Researcher: The target is a hydrogenase maturation protease from unclassified Elusimicrobiota, possibly just one domain of it.

Target sequence: MNKNIVVIGAGNILLSDEGIGVHIVEELKKYESEFSGVCNISFFDTGTSYFGDMLPHNPKVNKLIIIDAVKSGQRPGDVYKLDGYKFLSSVPRSLNKLSFHDDSLLDSLKMAEFSGKLPENIVIIGIEPEKIEPGMNISKILEDKFQDYINIVVSEIKN

Starting minibinder sequence: MSKIKIIFDKSVSEEVKELARELIKKHPNQFDKGGEVFVSQRGDQVYFKAGFRKNKITVEFLKKIVAQ

Here is the predicted structure of the unmutated complex.
Amino acid sequence: MNKNIVVIGAGNILLSDEGIGVHIVEELKKYESEFSGVCNISFFDTGTSYFGDMLPHNPKVNKLIIIDAVKSGQRPGDVYKLDGYKFLSSVPRSLNKLSFHDDSLLDSLKMAEFSGKLPENIVIIGIEPEKIEPGMNISKILEDKFQDYINIVVSEIKN
Amino acid sequence: MSKIKIIFDKSVSEEVKELARELIKKHPNQFDKGGEVFVSQRGDQVYFKAGFRKNKITVEFLKKIVAQ
Repeated sequence: MNKNIVVIGAGNILLSDEGIGVHIVEELKKYESEFSGVCNISFFDTGTSYFGDMLPHNPKVNKLIIIDAVKSGQRPGDVYKLDGYKFLSSVPRSLNKLSFHDDSLLDSLKMAEFSGKLPENIVIIGIEPEKIEPGMNISKILEDKFQDYINIVVSEIKN
Repeated sequence: MSKIKIIFDKSVSEEVKELARELIKKHPNQFDKGGEVFVSQRGDQVYFKAGFRKNKITVEFLKKIVAQ
């Protein structure tokens, strides 16, 4: 199958666990050759950059996977999967307990939607941080689960 | 091993230049995304761009990272 898949690692690498999405994508890039022949895949580590202009019109992206830190008040290291269109339609909401570290994700999705680049399938993989503080390293909790995160994203790529 | 070229915008104070040099020296793998890092500043916000990756941090938080 020739699905065109984009995987974006977002978050601030200067704030400990806020960089988890970037670190996961950096690791996944090492396996990029293992996806050739299965799908057309691109990995981008964006930090806090807007990514809407990275999405090509041709060939159209079939699936967008975004990895980011998400506070929901649950256990550090927990993983959440969010439908990207549900996220777009529900934010901001006073009852929403999910908190992303900044608005660049929402703004990037809105920009891609406005320019007609938004794929039909958007999955946000949120990871609960332990530490959001000045620092270049993720917490031990996230580091101990790092391979689990890799496996979750790989499973999502193949879904 | 590779030398990372740091390009400072005119807005960047001398204090922040030194902090950025120390940060990048300590963490070259995080900043070597094509051999160049662009650094800019707006008030107390410092911006790092390496390849497509952009990150921002306050001067106070930058001091804390460098002190680690």

Modeller: All structures and binding outcomes here are computational estimates, and none has been measured.

Researcher: The first round is K54P. The binder's K54, on strand 4, hydrogen bonds through its backbone to target T46, T48 and S49. Would you call the result a stronger or weaker binder?

Modeller: Much weaker, by prediction, with no reliable bound structure. Proline lacks a backbone NH and fits strands poorly, so it probably disrupts the pairing with the target.

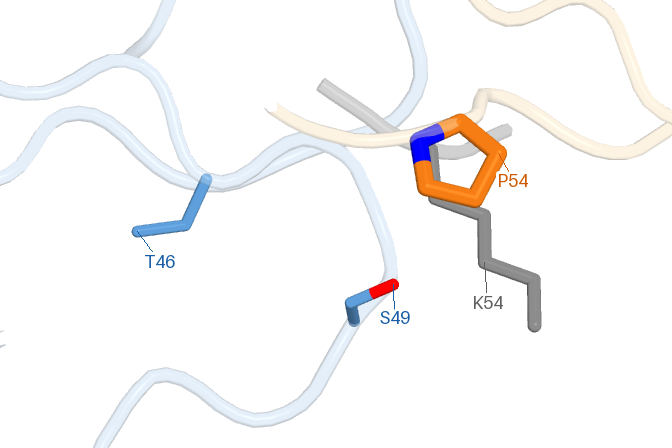
K54P beside target T46 and S49, with the old side chain gray, the new one orange and target residues blue. The close-ups each come from a single predicted structure, whose polar contacts are dashed; some don't hold up in repeat predictions, and the text doesn't count them.

Researcher: In a binder loop, K33 forms a salt bridge with target E26. Is K33M likely to gain or lose affinity?

Modeller: It is predicted to lose a great deal, and its placement becomes uncertain. Methionine keeps a long side chain but has no charge, which suggests the attraction to the acidic target residue matters.

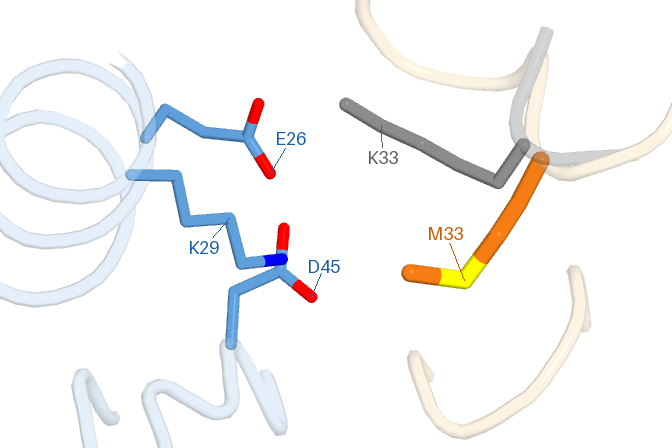
K33M laid onto the earlier design's pose, near target E26, K29 and D45.

Researcher: Back at the binder's K54 and its backbone bonds, which word fits K54N, stronger or weaker?

Modeller: Weaker, and by a wide predicted margin. No convincing complex emerges. Asparagine retains the backbone NH, so the contacts don't explain this, though its modest preference for strands might contribute.

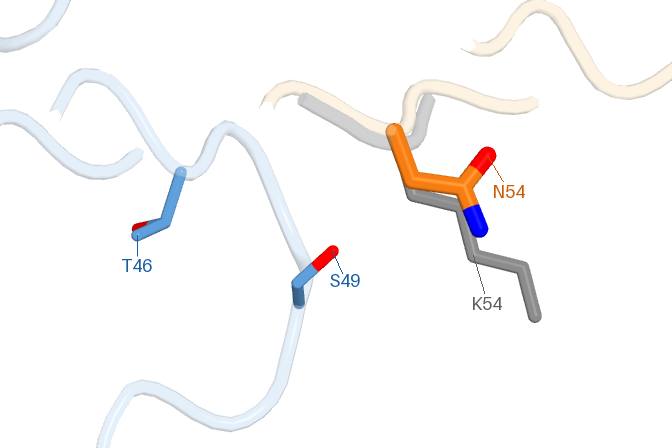
K54N near target T46 and S49.

Researcher: Binder loop residue H27 rests against target M136. After H27Y, does the binder hold on more or less tightly?

Modeller: Apparently neither; predicted binding looks unchanged, so H27 stays. Tyrosine also meets M136, and either ring seems to serve. Elsewhere, binder N55 trades target N12 for I13, and backbone bonds to target S49 drop out.

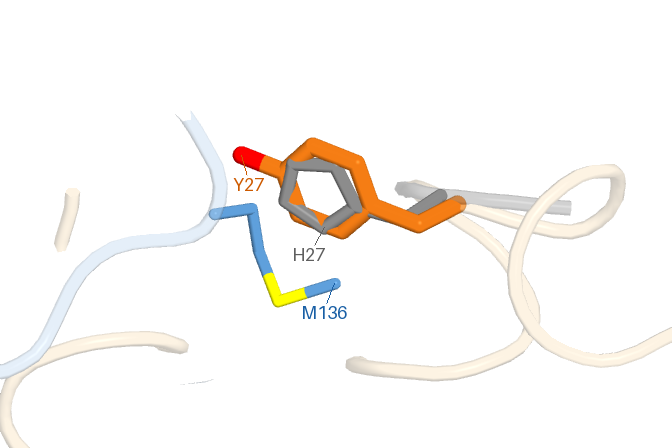
H27Y beside target M136.

Researcher: The binder's Q30, in the same loop, also touches target M136. Would Q30H make a stronger or weaker binder?

Modeller: Neither; it is predicted to be comparable and isn't kept. Histidine adds contact with target I13 and a hydrogen bond to E26, but binder F31 loses touch with target M136. The changes may offset each other.

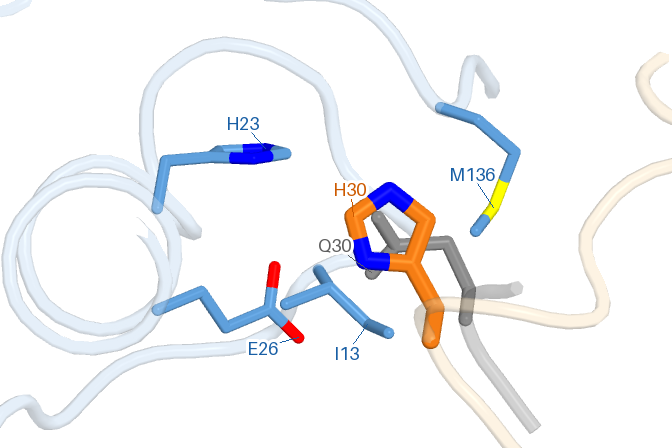
Q30H among target I13, H23, E26 and M136.

Researcher: On binder strand 4, R53 lies against target I13 and T46 and forms salt bridges with E26 and D45. How do you assess R53K's affinity?

Modeller: It is expected to fall. Lysine still pairs with target D45 but no longer with E26. Binder Q30 gains target I13, while binder F31 and N55 lose contacts. No single change clearly explains the drop, but keeping the positive charge is evidently not enough.

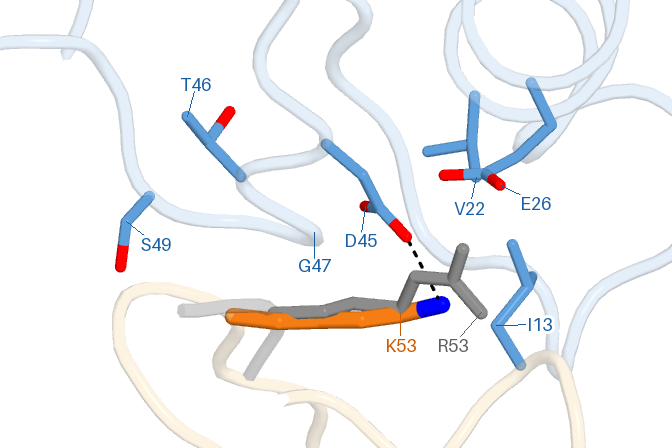
R53K with target I13, E26, D45 and T46.

Researcher: The binder's L23, in helix 1, nestles against target M136. Stronger or weaker for L23Y?

Modeller: Far weaker in the prediction, which finds no dependable docking arrangement. Tyrosine's large ring and polar hydroxyl may not fit a space suited to leucine.

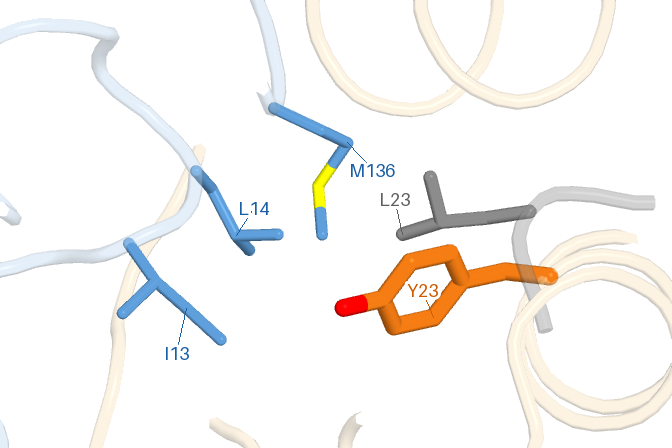
L23Y near target I13, L14 and M136.

Researcher: F48, on binder strand 3, contacts target L14. After F48W, is binding more or less tight?

Modeller: Much less tight, the model suggests, and it cannot place the binder with confidence. The larger indole may crowd target L14 or disturb the binder's own core.

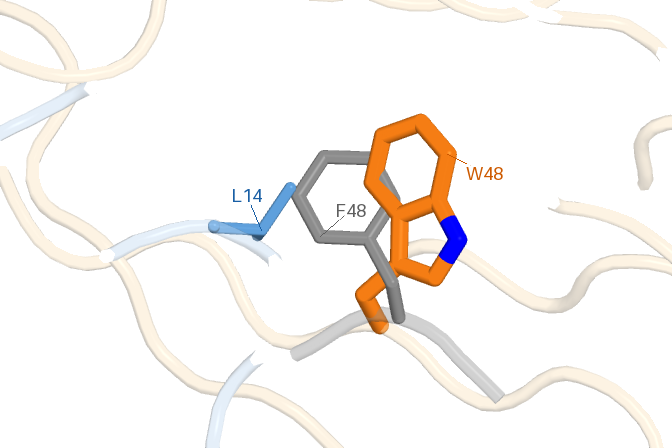
F48W beside target L14.

Researcher: R53E reverses the charge that pairs the binder with target E26 and D45. Would you call that stronger or weaker?

Modeller: Neither; predicted binding is comparable, and the parent sequence stands. Glutamate loses the salt bridges but keeps target I13 and makes a backbone hydrogen bond with D45. Binder N55 shifts from target N12 to I13, and bonds to target S49 disappear. Positive charge seems dispensable here, perhaps because backbone pairing compensates.

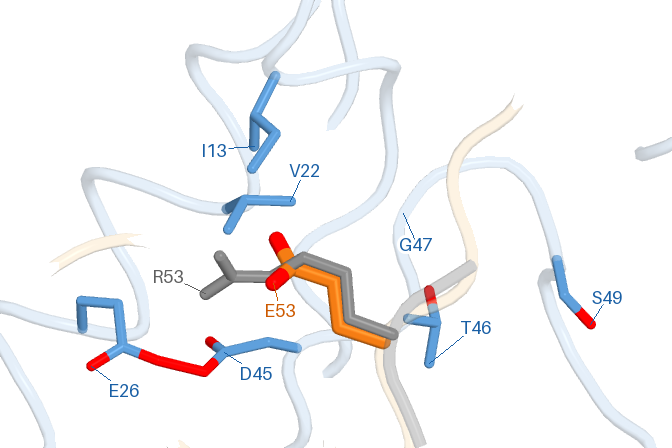
R53E with target I13, E26, D45 and T46.

Researcher: In binder helix 2, F61 touches target L15 and P134. Is F61A likely to gain or lose affinity?

Modeller: It is predicted to gain, and becomes the parent sequence. Alanine keeps target P134 and gives up L15. A lost contact doesn't explain a gain, but removing the ring might let the helix settle more comfortably against the target.

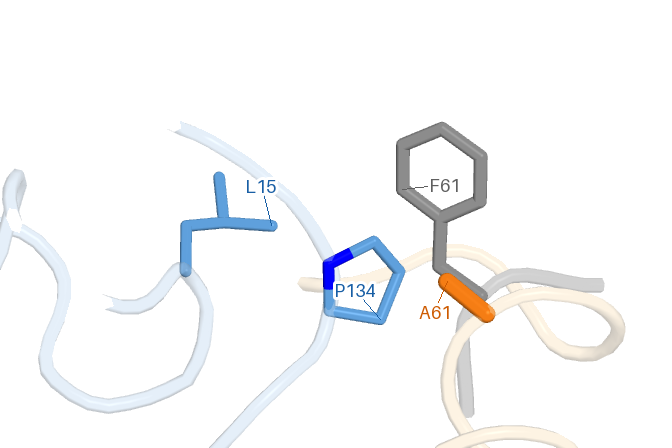
F61A near target L15 and P134.

Researcher: In this new parent sequence, I65 on the same helix meets target L14, P134, G135 and M136. Which word fits I65F, stronger or weaker?

Modeller: Weaker, as modelled. Phenylalanine reaches the same residues, but binder L23, N55 and A61 lose their respective contacts with target M136, N12 and P134. The ring probably pushes its neighbours away, which a new salt bridge from binder K56 to target D102 doesn't repay.

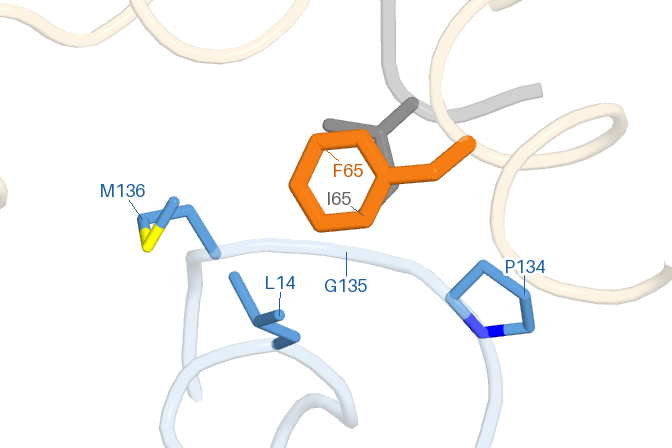
I65F against target L14, P134, G135 and M136.

Researcher: The binder's I57, on strand 4, leans on target L14. After I57L, does it bind more or less tightly?

Modeller: Less tightly, by prediction. Leucine still touches target L14, so the contacts offer no explanation. Isoleucine branches at its beta carbon, which favors strands and may give a better fit.

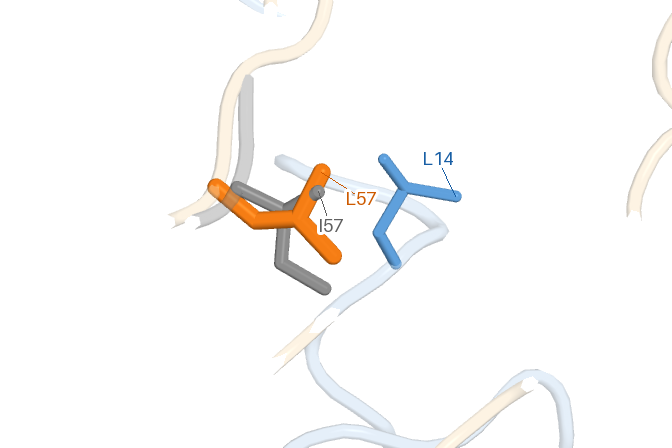
I57L beside target L14.

Researcher: L23I makes the opposite swap, where binder helix 1 meets target M136. Would the result be stronger or weaker?

Modeller: Neither; the computed result is comparable, so leucine remains. Isoleucine preserves the contact. Given the tyrosine result, this site seems to prefer a medium aliphatic side chain, with either branching.

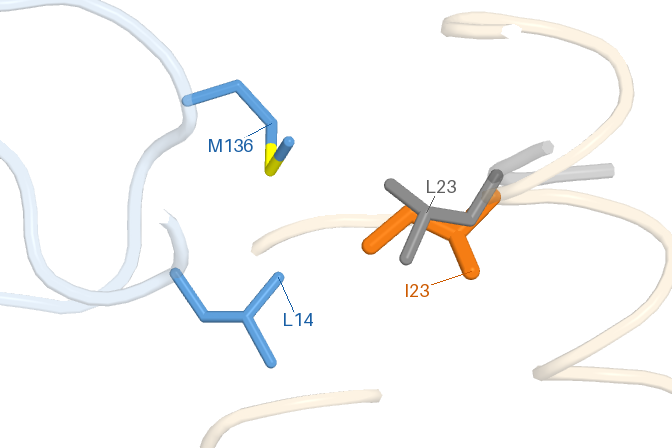
L23I near target L14 and M136.

Researcher: Binder Q30 still borders target M136. Is Q30P likely to gain or lose affinity?

Modeller: Likely neither; predicted affinity holds, and the mutation isn't adopted. Proline keeps that contact, though binder K54 rests less closely on target S49. This loop position apparently tolerates quite different side chains.

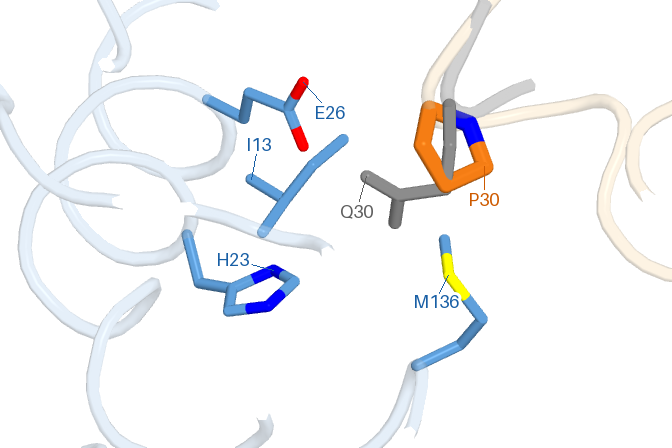
Q30P among target I13, H23, E26 and M136.

Researcher: The binder's K33 now pairs with target E26 and D45, while sitting near the like charge of target K29. Stronger or weaker for K33F?

Modeller: Weaker, the prediction says. Phenylalanine only grazes target D45, although binder Q30 picks up target I13. As with methionine, losing the charge is the likely cost, seemingly outweighing any relief from repulsion by target K29.

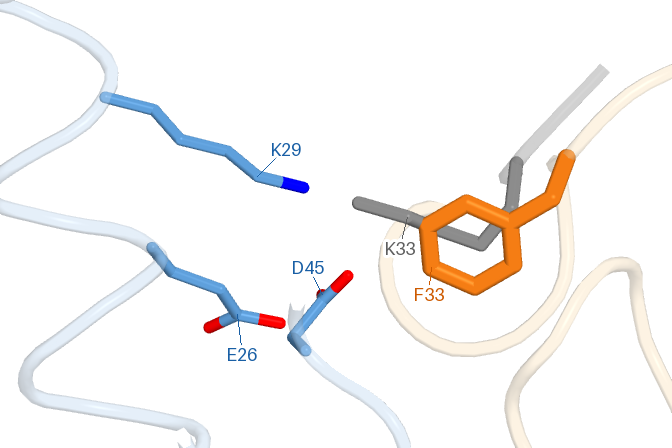
K33F near target E26, K29 and D45.

Researcher: Besides its backbone bonds, binder K54 lies against target S49 in this parent sequence. After K54S, is binding more or less tight?

Modeller: Apparently neither; it looks unchanged in the model, and lysine stays. Serine gives up the packing but retains the backbone bonds to target T46, T48 and S49. That suggests the backbone matters more than the charge, and leaves asparagine's earlier result unexplained.

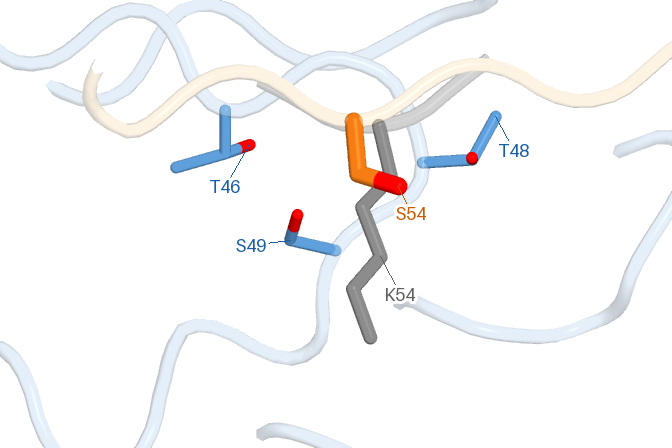
K54S beside target T46, T48 and S49.

Researcher: Binder R53 still touches target I13 and T46 and pairs with E26 and D45. If R53Q were made, would you call it stronger or weaker?

Modeller: Stronger, by prediction, and it joins F61A in the parent sequence. Glutamine keeps target I13 and T46, and both touches and hydrogen bonds to D45. Binder N55 moves from target N12 to I13. A neutral amide may suit this mixed polar and nonpolar site, bonding without burying a charge, though the lysine and glutamate rounds used an earlier parent sequence.

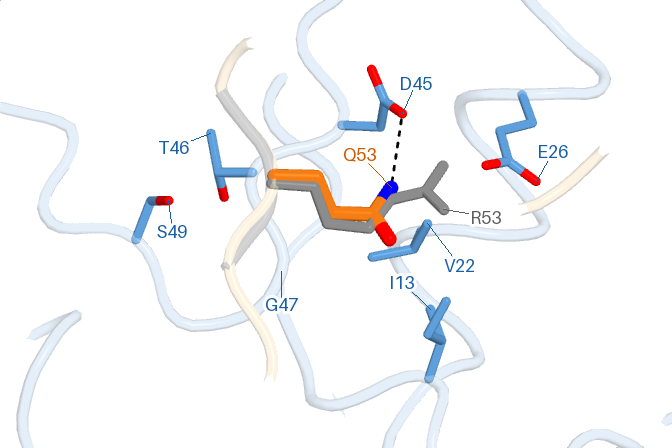
R53Q with target I13, E26, D45 and T46.

Researcher: On binder strand 4, K56 hydrogen bonds through its backbone to target N12. Is K56E likely to gain or lose affinity?

Modeller: It is expected to gain, and is carried forward. Glutamate preserves that bond, and also rests against target T48 and hydrogen bonds to it. A carboxylate is a good partner for threonine's hydroxyl, which plausibly explains the gain.

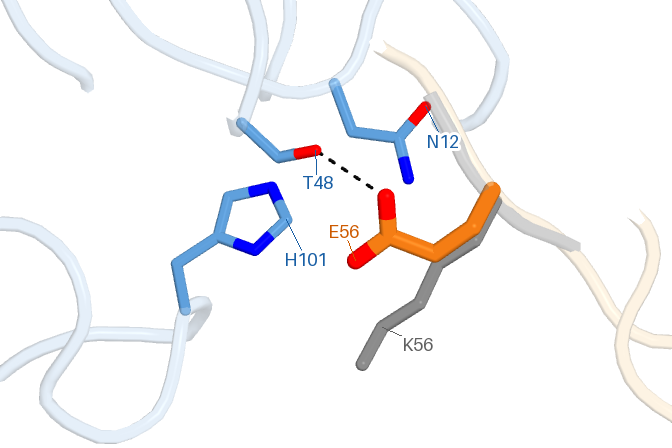
K56E near target N12, T48 and H101.

Researcher: Which design comes out best overall?

Modeller: The one combining F61A, R53Q and K56E. It is predicted to bind far better than the start, with a confidently modelled interface.

Final sequence: MSKIKIIFDKSVSEEVKELARELIKKHPNQFDKGGEVFVSQRGDQVYFKAGFQKNEITVEALKKIVAQ

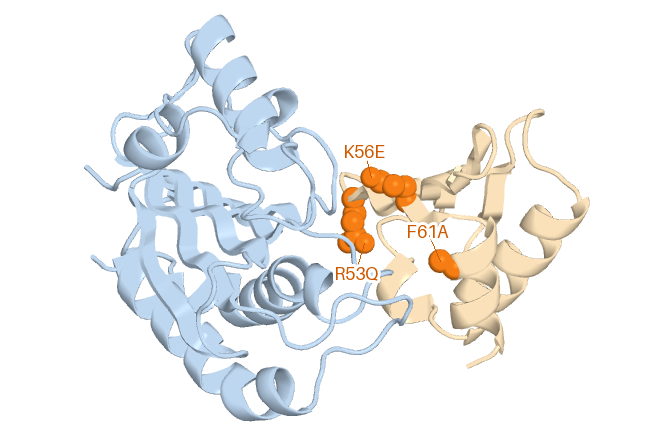
The final complex, with the target pale blue, the binder pale orange and side chains that differ from the start as orange spheres.

Researcher: So what does this target want from a binder?

Modeller: The predictions favor a strand whose backbone pairs with target D45, T46 and T48 and also bonds to N12 and S49. Along that binder strand, they prefer glutamine at 53, lysine or serine at 54, and glutamate at 56. Nearby, binder position 33 seems to need a positive charge facing target E26 and D45.

They also favor closely fitted nonpolar side chains around target L14, P134 and M136: on the binder, leucine or isoleucine at 23, phenylalanine at 48, isoleucine at 57 and 65, and a small alanine at 61. Loop positions 27 and 30 appear more forgiving.

In the binder, the predictions argue against larger aromatics at 23, 48 and 65, nonpolar replacements at 33, lysine at 53, proline or asparagine at 54, and leucine at 57.